The target is 8-oxo-dGTP diphosphatase from Planctomycetia.

Target sequence: MSEIKKIAIAVVEDNGRFLVGPRCSDDPLNGLNEFPGGKVEPGETVVAAAIRECNEEAGIEVRAVGFYPMTIHHYDHVSVELNFIACVPAGESELQNEFRWIERELLAEYAFPEGNAEILATLANQTTPKPLF

Starting nanobody, numbered sequentially along the chain: QVQLQESGGGLVQAGGSLRLSCAASRSISNFLSMNWYRQPPGMQRELVATITDGGTINYADSVKGRFTISRDRARNTVYLQMNSLKPEDTGVYYCNALLLLGTGGDTKHYWGQGTQVTVSS

This is the structural model for those sequences.
Amino acid sequence: MSEIKKIAIAVVEDNGRFLVGPRCSDDPLNGLNEFPGGKVEPGETVVAAAIRECNEEAGIEVRAVGFYPMTIHHYDHVSVELNFIACVPAGESELQNEFRWIERELLAEYAFPEGNAEILATLANQTTPKPLF
Amino acid sequence: QVQLQESGGGLVQAGGSLRLSCAASRSISNFLSMNWYRQPPGMQRELVATITDGGTINYADSVKGRFTISRDRARNTVYLQMNSLKPEDTGVYYCNALLLLGTGGDTKHYWGQGTQVTVSS
């Protein structure tokens, strides 16, 4: 009977590189790296949310191609569901907000929030995302 | 930075009522949940009531039927209505918010300073 909060994350890959940018926040995670993402809005699919968040935060248009394994975090009376959407660039775009491409092999050298550990391991293992269709 | 400010505590006779308020420095719609904890004299802090962003409410068994948690999103405030108070309800009551940090599922609890509730016989 736990309430579920859905989060969509765009894991954008281009030629073995991943789109990553720093948090700009007033919390302890300020300056750590993240993939584009955010809350799924009412009436929105997780795929649509990932694409929207990627455009809003990083300024890039993307196409969804698959799903990485979902992660769920349980708290007392609410759970947070993280939906990792495999994406590719879908056109010309100019990156914004200090987003940049980082080689797969170099991701482990960057500081990410602890909650990203599972997706980073998935990417380091070169796990193939499940196709949309 | 989230700041939480409790008010409404005080001295009350057994059987009486108090209403606690907790004002947040940002929209309470940004929190996964808002919570009331209490710390009785000489004991560990314990969860009393929870309201989630989606409106799911939970109470400790010791307060069910006597306490009611509610919120006012427009005022960024959460309330705890405490009826039929007993001496064992005495303690410091803390407002707590659970905030989702970023997109990796990391969270942080933010705490108010607490407000004293004393129930005399």

All structures here are predicted, and every verdict on binding is computed from them rather than measured.

The first mutant changes leucine 32 to tyrosine in CDR1 and threonine 52 to valine in CDR2, and predicted affinity decreases sharply. Leu32 normally rests against the target's Lys5 and Val80, while Thr52 hydrogen-bonds to its Glu3 and touches His77. The mutant cannot be placed reliably, so crowding by the ring and loss of the threonine hydroxyl are only possible causes.

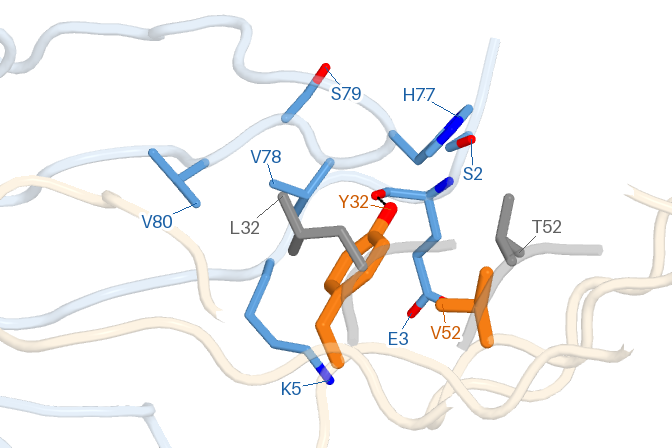
Leucine 32 to tyrosine and threonine 52 to valine near target Glu3, Lys5 and Val80, with old side chains gray, new ones orange and target residues blue. Here and below, any dashes link polar atoms that lie close in one sampled model; only those that persist from model to model count as bonds in the text.

In CDR3, glycine 102 to leucine with glycine 105 to glutamine greatly reduces predicted binding. Leu102 only grazes the target's Arg23, and Gln105 gives up a backbone hydrogen bond to the target's Tyr75 for marginal contact with Leu82 and Gly115. The loop may need glycine's conformational freedom.

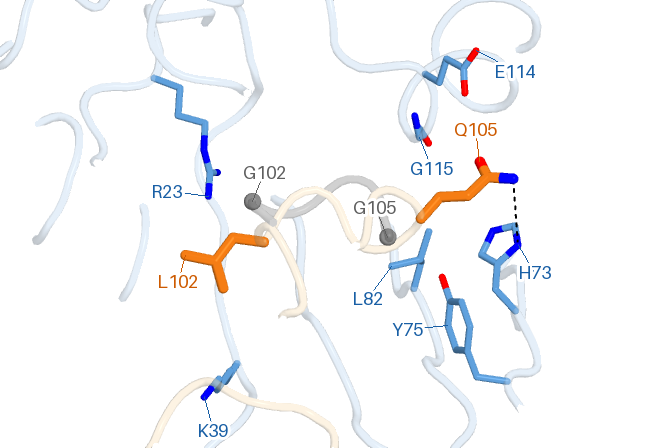
Glycine 102 to leucine and glycine 105 to glutamine, with target Arg23, Tyr75, Leu82 and Gly115.

Pairing glycine 102 to aspartate with glycine 104 to leucine also lowers predicted affinity steeply. Asp102 finds no lasting partner. Leu104 reaches the target's Ile9 and Glu34, but the binder's Thr103 loses a hydrogen bond to that glutamate, suggesting that the added bulk disturbs the loop tip.

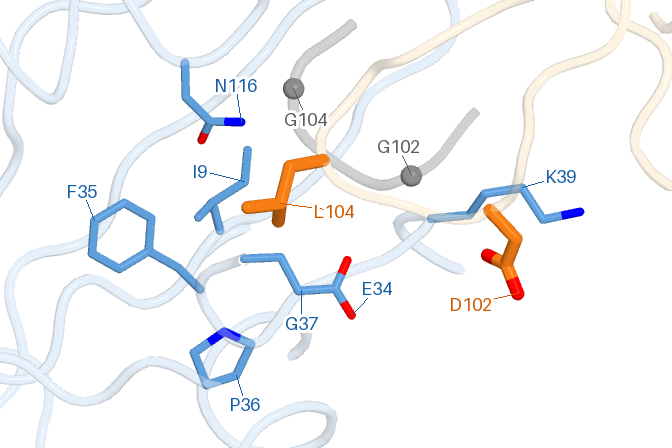
Glycine 102 to aspartate and glycine 104 to leucine, with target Ile9 and Glu34.

With glycine 54 to lysine in CDR2 and glycine 102 to tyrosine, predicted binding is much reduced. Gly54 had offered a backbone hydrogen bond to the target's Glu3, and Gly102 lay lightly against its Arg23 and Glu34. No dependable pose emerges, so the contacts cannot explain the loss.

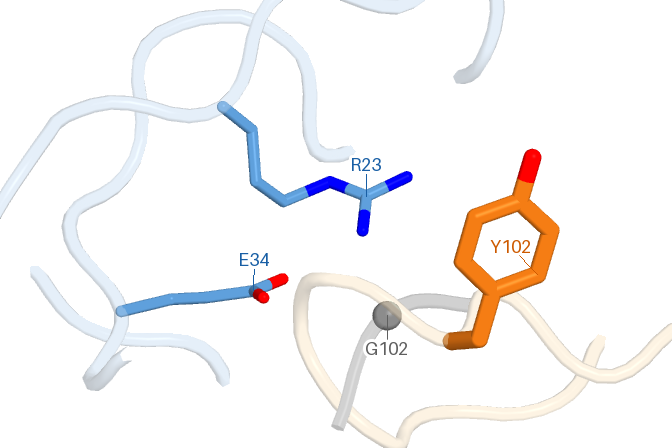
Glycine 102 to tyrosine, overlaid on the earlier design's pose beside target Arg23 and Glu34.

Next come leucine 101 to tyrosine and glycine 105 to isoleucine, both in CDR3, and predicted affinity decreases. Ile105 keeps the backbone bond to the target's Tyr75 and adds contact with His73, Val80 and Leu82. However, Tyr101 retains only Asp27 of the leucine's two target partners, letting go of Leu29, and the binder's Asp106 loses its hydrogen bond to the target's Gly115 backbone. These losses may outweigh the new packing.

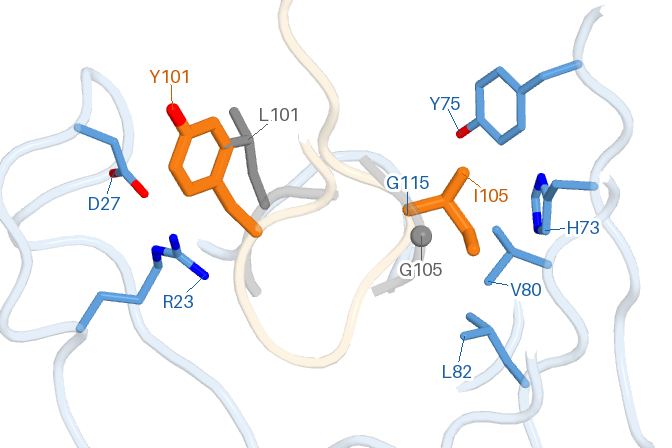
Leucine 101 to tyrosine and glycine 105 to isoleucine, with target Asp27, His73, Tyr75, Val80 and Leu82.

Asparagine 58 to tyrosine in CDR2, together with threonine 107 to valine in CDR3, improves predicted binding. Position 58 loses its hydrogen bond to the target's His77 but still lies against it, now with a broad aromatic face. Val107 meets the target's Tyr75 as threonine did, with a methyl replacing the hydroxyl. Either could suit these rings better, and both are kept in the best design so far.

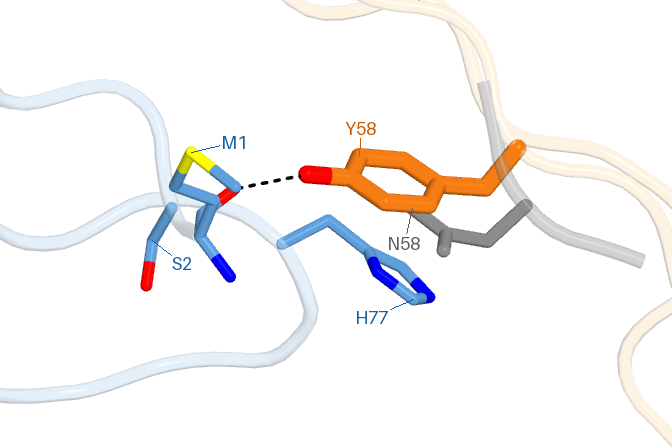
Asparagine 58 to tyrosine beside target His77.

On that background, arginine 26 to lysine in CDR1, aspartate 53 to proline in CDR2 and leucine 98 to histidine in CDR3 cause a large decrease in predicted affinity. Lys26 preserves the salt bridge to the target's Asp26, but Pro53 cannot replace the one to its Lys5. His98 leaves the target's Tyr75 and merely brushes Asp76, while the binder's Thr52 slips off His77. The lost charge pair and packing are both plausible causes.

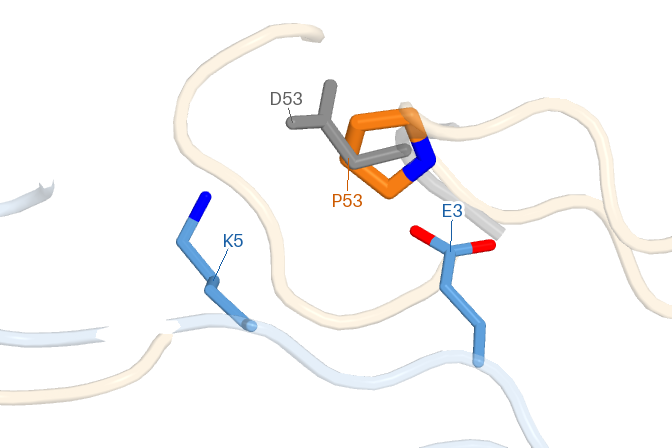
Aspartate 53 to proline, with target Glu3 and Lys5.

Predicted binding is reduced when leucine 98 to asparagine accompanies lysine 108 to leucine in CDR3. Leu108 touches the target's Pro28 just as lysine did, whereas the small, polar Asn98 holds no steady contact. The binder's Leu32 now reaches the target's Tyr75, apparently without making up for the missing leucine.

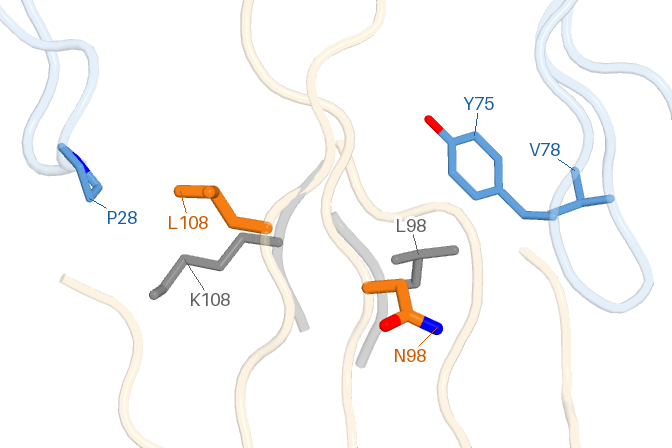
Leucine 98 to asparagine and lysine 108 to leucine, with target Pro28, Tyr75 and Val78.

For glycine 104 to lysine plus valine 107 to aspartate, predicted affinity falls a long way. Lys104 presses against the target's His73, Leu82 and Gly115, which glycine only skimmed, and Asp107 sets a charge against its Tyr75. The binder's Gly105 loses its backbone bond to that tyrosine, and Thr103 trades contact with the target's Gly37 for a hydrogen bond to Asn116. The loop seems to be displaced.

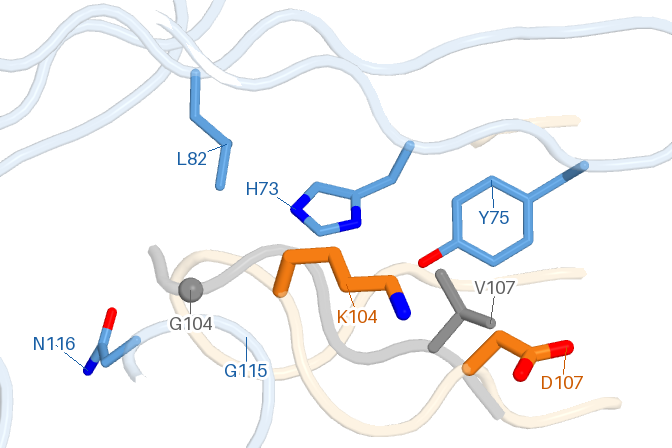
Glycine 104 to lysine and valine 107 to aspartate, with target His73, Tyr75, Leu82 and Gly115.

Combining glycine 54 to histidine, leucine 98 to tyrosine and lysine 108 to methionine strongly reduces predicted binding. His54 adds packing and another hydrogen bond with the target's Glu3, Tyr98 keeps the target's Tyr75 and bonds to Asp76, and Met108 stays on its Pro28. The interface looks richer, so the contacts do not account for this result.

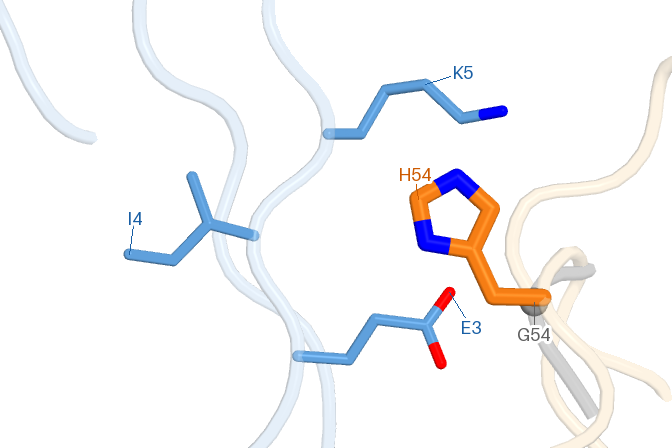
Glycine 54 to histidine, with target Glu3, Ile4 and Lys5.

Threonine 103 to glutamate and aspartate 106 to threonine, both in CDR3, decrease predicted affinity. Glu103 makes a backbone hydrogen bond to the target's Glu34, but brings its charge close to both Glu34 and Glu57, where repulsion is likely. Thr106 removes a like-charge pairing with the target's Glu114 yet forfeits the bond to Gly115. Hydrogen bonds from the binder's Thr56 and Gly105 disappear too.

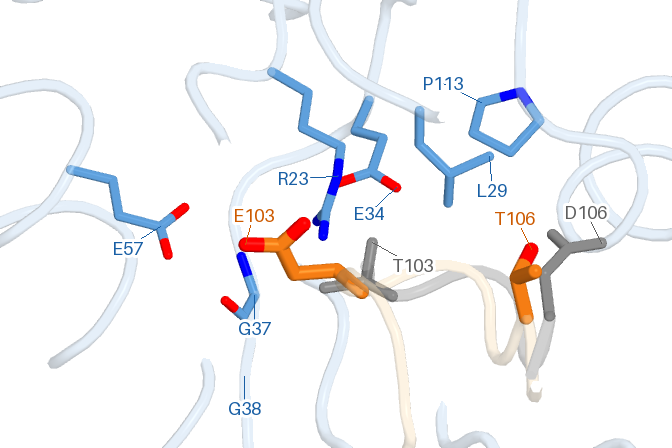
Threonine 103 to glutamate and aspartate 106 to threonine, with target Leu29, Glu34 and Glu57.

A mutant carrying tyrosine 58 to phenylalanine and leucine 98 to arginine shows reduced predicted binding. Phe58 remains against the target's His77. Arg98 exchanges packing with the target's Tyr75 for a salt bridge to Asp76, probably a poor trade, although the missing hydroxyl at 58 could also matter.

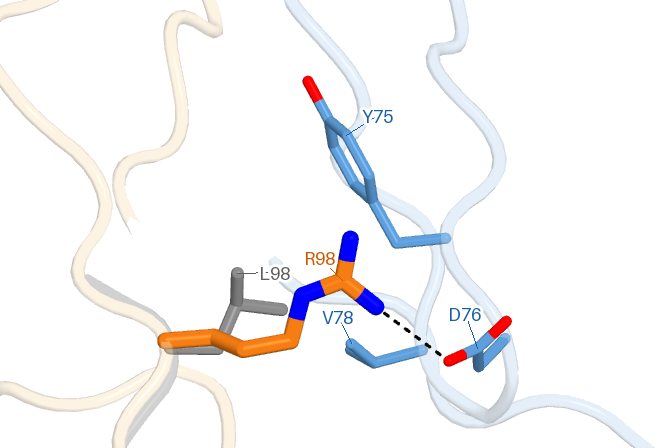
Leucine 98 to arginine, with target Tyr75, Asp76 and Val78.

With leucine 98 to phenylalanine and threonine 103 to asparagine, predicted affinity increases. Phe98 maintains the contact with the target's Tyr75 through a larger nonpolar surface. Thr103 had only been resting against the target's Ile7 and Gly37 in the best design so far. Asn103 instead touches Ile9, Glu34 and Gly37, and hydrogen-bonds to Glu34 and the Phe35 backbone. A neutral amide plausibly suits this acidic spot, though the two effects cannot be separated. Both substitutions carry forward.

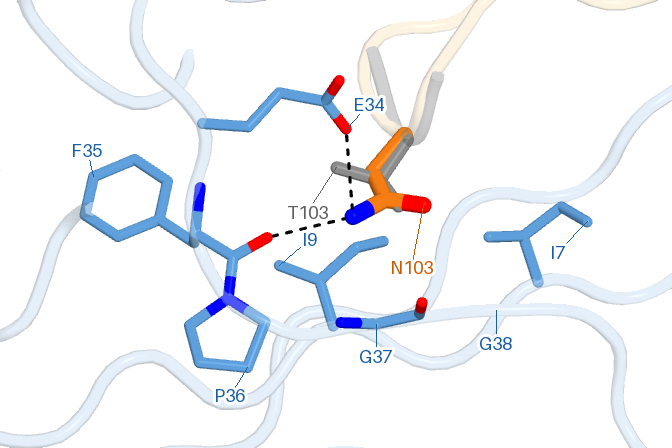
Threonine 103 to asparagine, with target Ile9, Glu34, Phe35 and Gly37.

Changing isoleucine 28 to leucine and phenylalanine 31 to leucine in CDR1, along with isoleucine 57 to threonine in CDR2, improves predicted binding. Positions 28 and 57 make no stable target contact before or after, and position 31 loses a backbone hydrogen bond to the target's Lys5, now just brushing it. The contacts offer no explanation, so the effect may lie in loop shape. This becomes the best design so far.

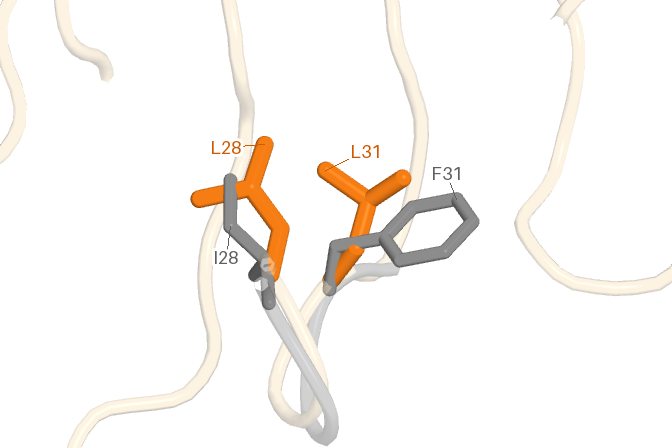
Isoleucine 28 to leucine and phenylalanine 31 to leucine, with no target residue near enough to draw.

When serine 29 to lysine in CDR1 joins leucine 101 to tyrosine, predicted affinity decreases. Lys29 loses serine's backbone hydrogen bond to the target's Lys39, perhaps because the two positive charges repel. Tyr101 keeps the target's Asp27 and Leu29 and adds Pro28, yet both mutants containing it fare worse.

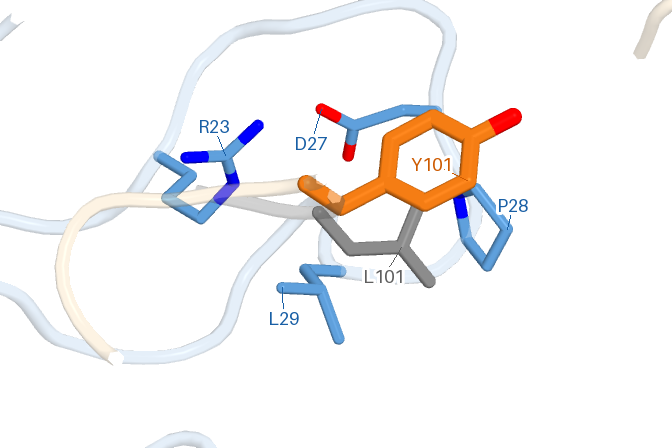
Leucine 101 to tyrosine, with target Asp27, Pro28 and Leu29.

The best design overall therefore carries Leu28, Leu31, Thr57, Tyr58, Phe98, Asn103 and Val107. Its modelled interface is confident, and its predicted binding is greatly improved over the start.

Final sequence: QVQLQESGGGLVQAGGSLRLSCAASRSLSNLLSMNWYRQPPGMQRELVATITDGGTTYYADSVKGRFTISRDRARNTVYLQMNSLKPEDTGVYYCNAFLLLGNGGDVKHYWGQGTQVTVSS

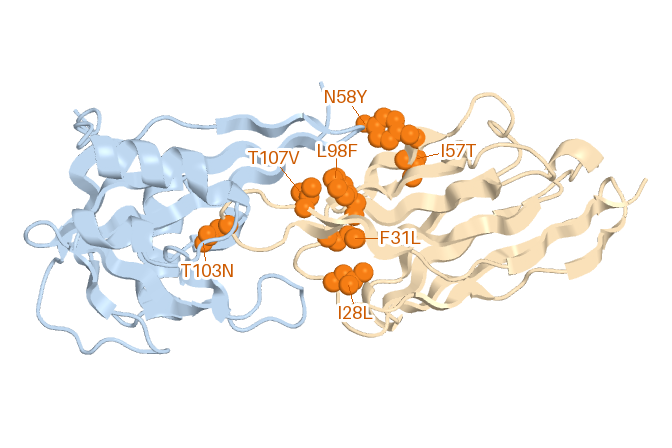
The final complex, with the target pale blue, the binder pale orange and side chains that differ from the start as orange spheres.

For this target, the predictions favor uncharged, largely nonpolar side chains against its exposed rings: tyrosine at binder position 58 for His77, and phenylalanine at 98 and valine at 107 for Tyr75. Binder leucines 32, 100 and 101 supply further packing around the target's Val80, Ile7 and Leu29. At 103, a neutral hydrogen-bonding side chain such as asparagine is favored beside the target's Glu34. The modelled polar anchors are binder Arg26 to target Asp26, Asp53 to Lys5, Thr52 and Gly54 to Glu3, Ser29 to Lys39, and Asp106 to Gly115.

The predictions disfavor replacing binder glycines 54, 102, 104 and 105, placing acids at 103 or 107, and using polar groups at 98 or tyrosine at 101. Because every mutant combines substitutions, these preferences are inferences, and extra contacts alone do not guarantee better predicted binding.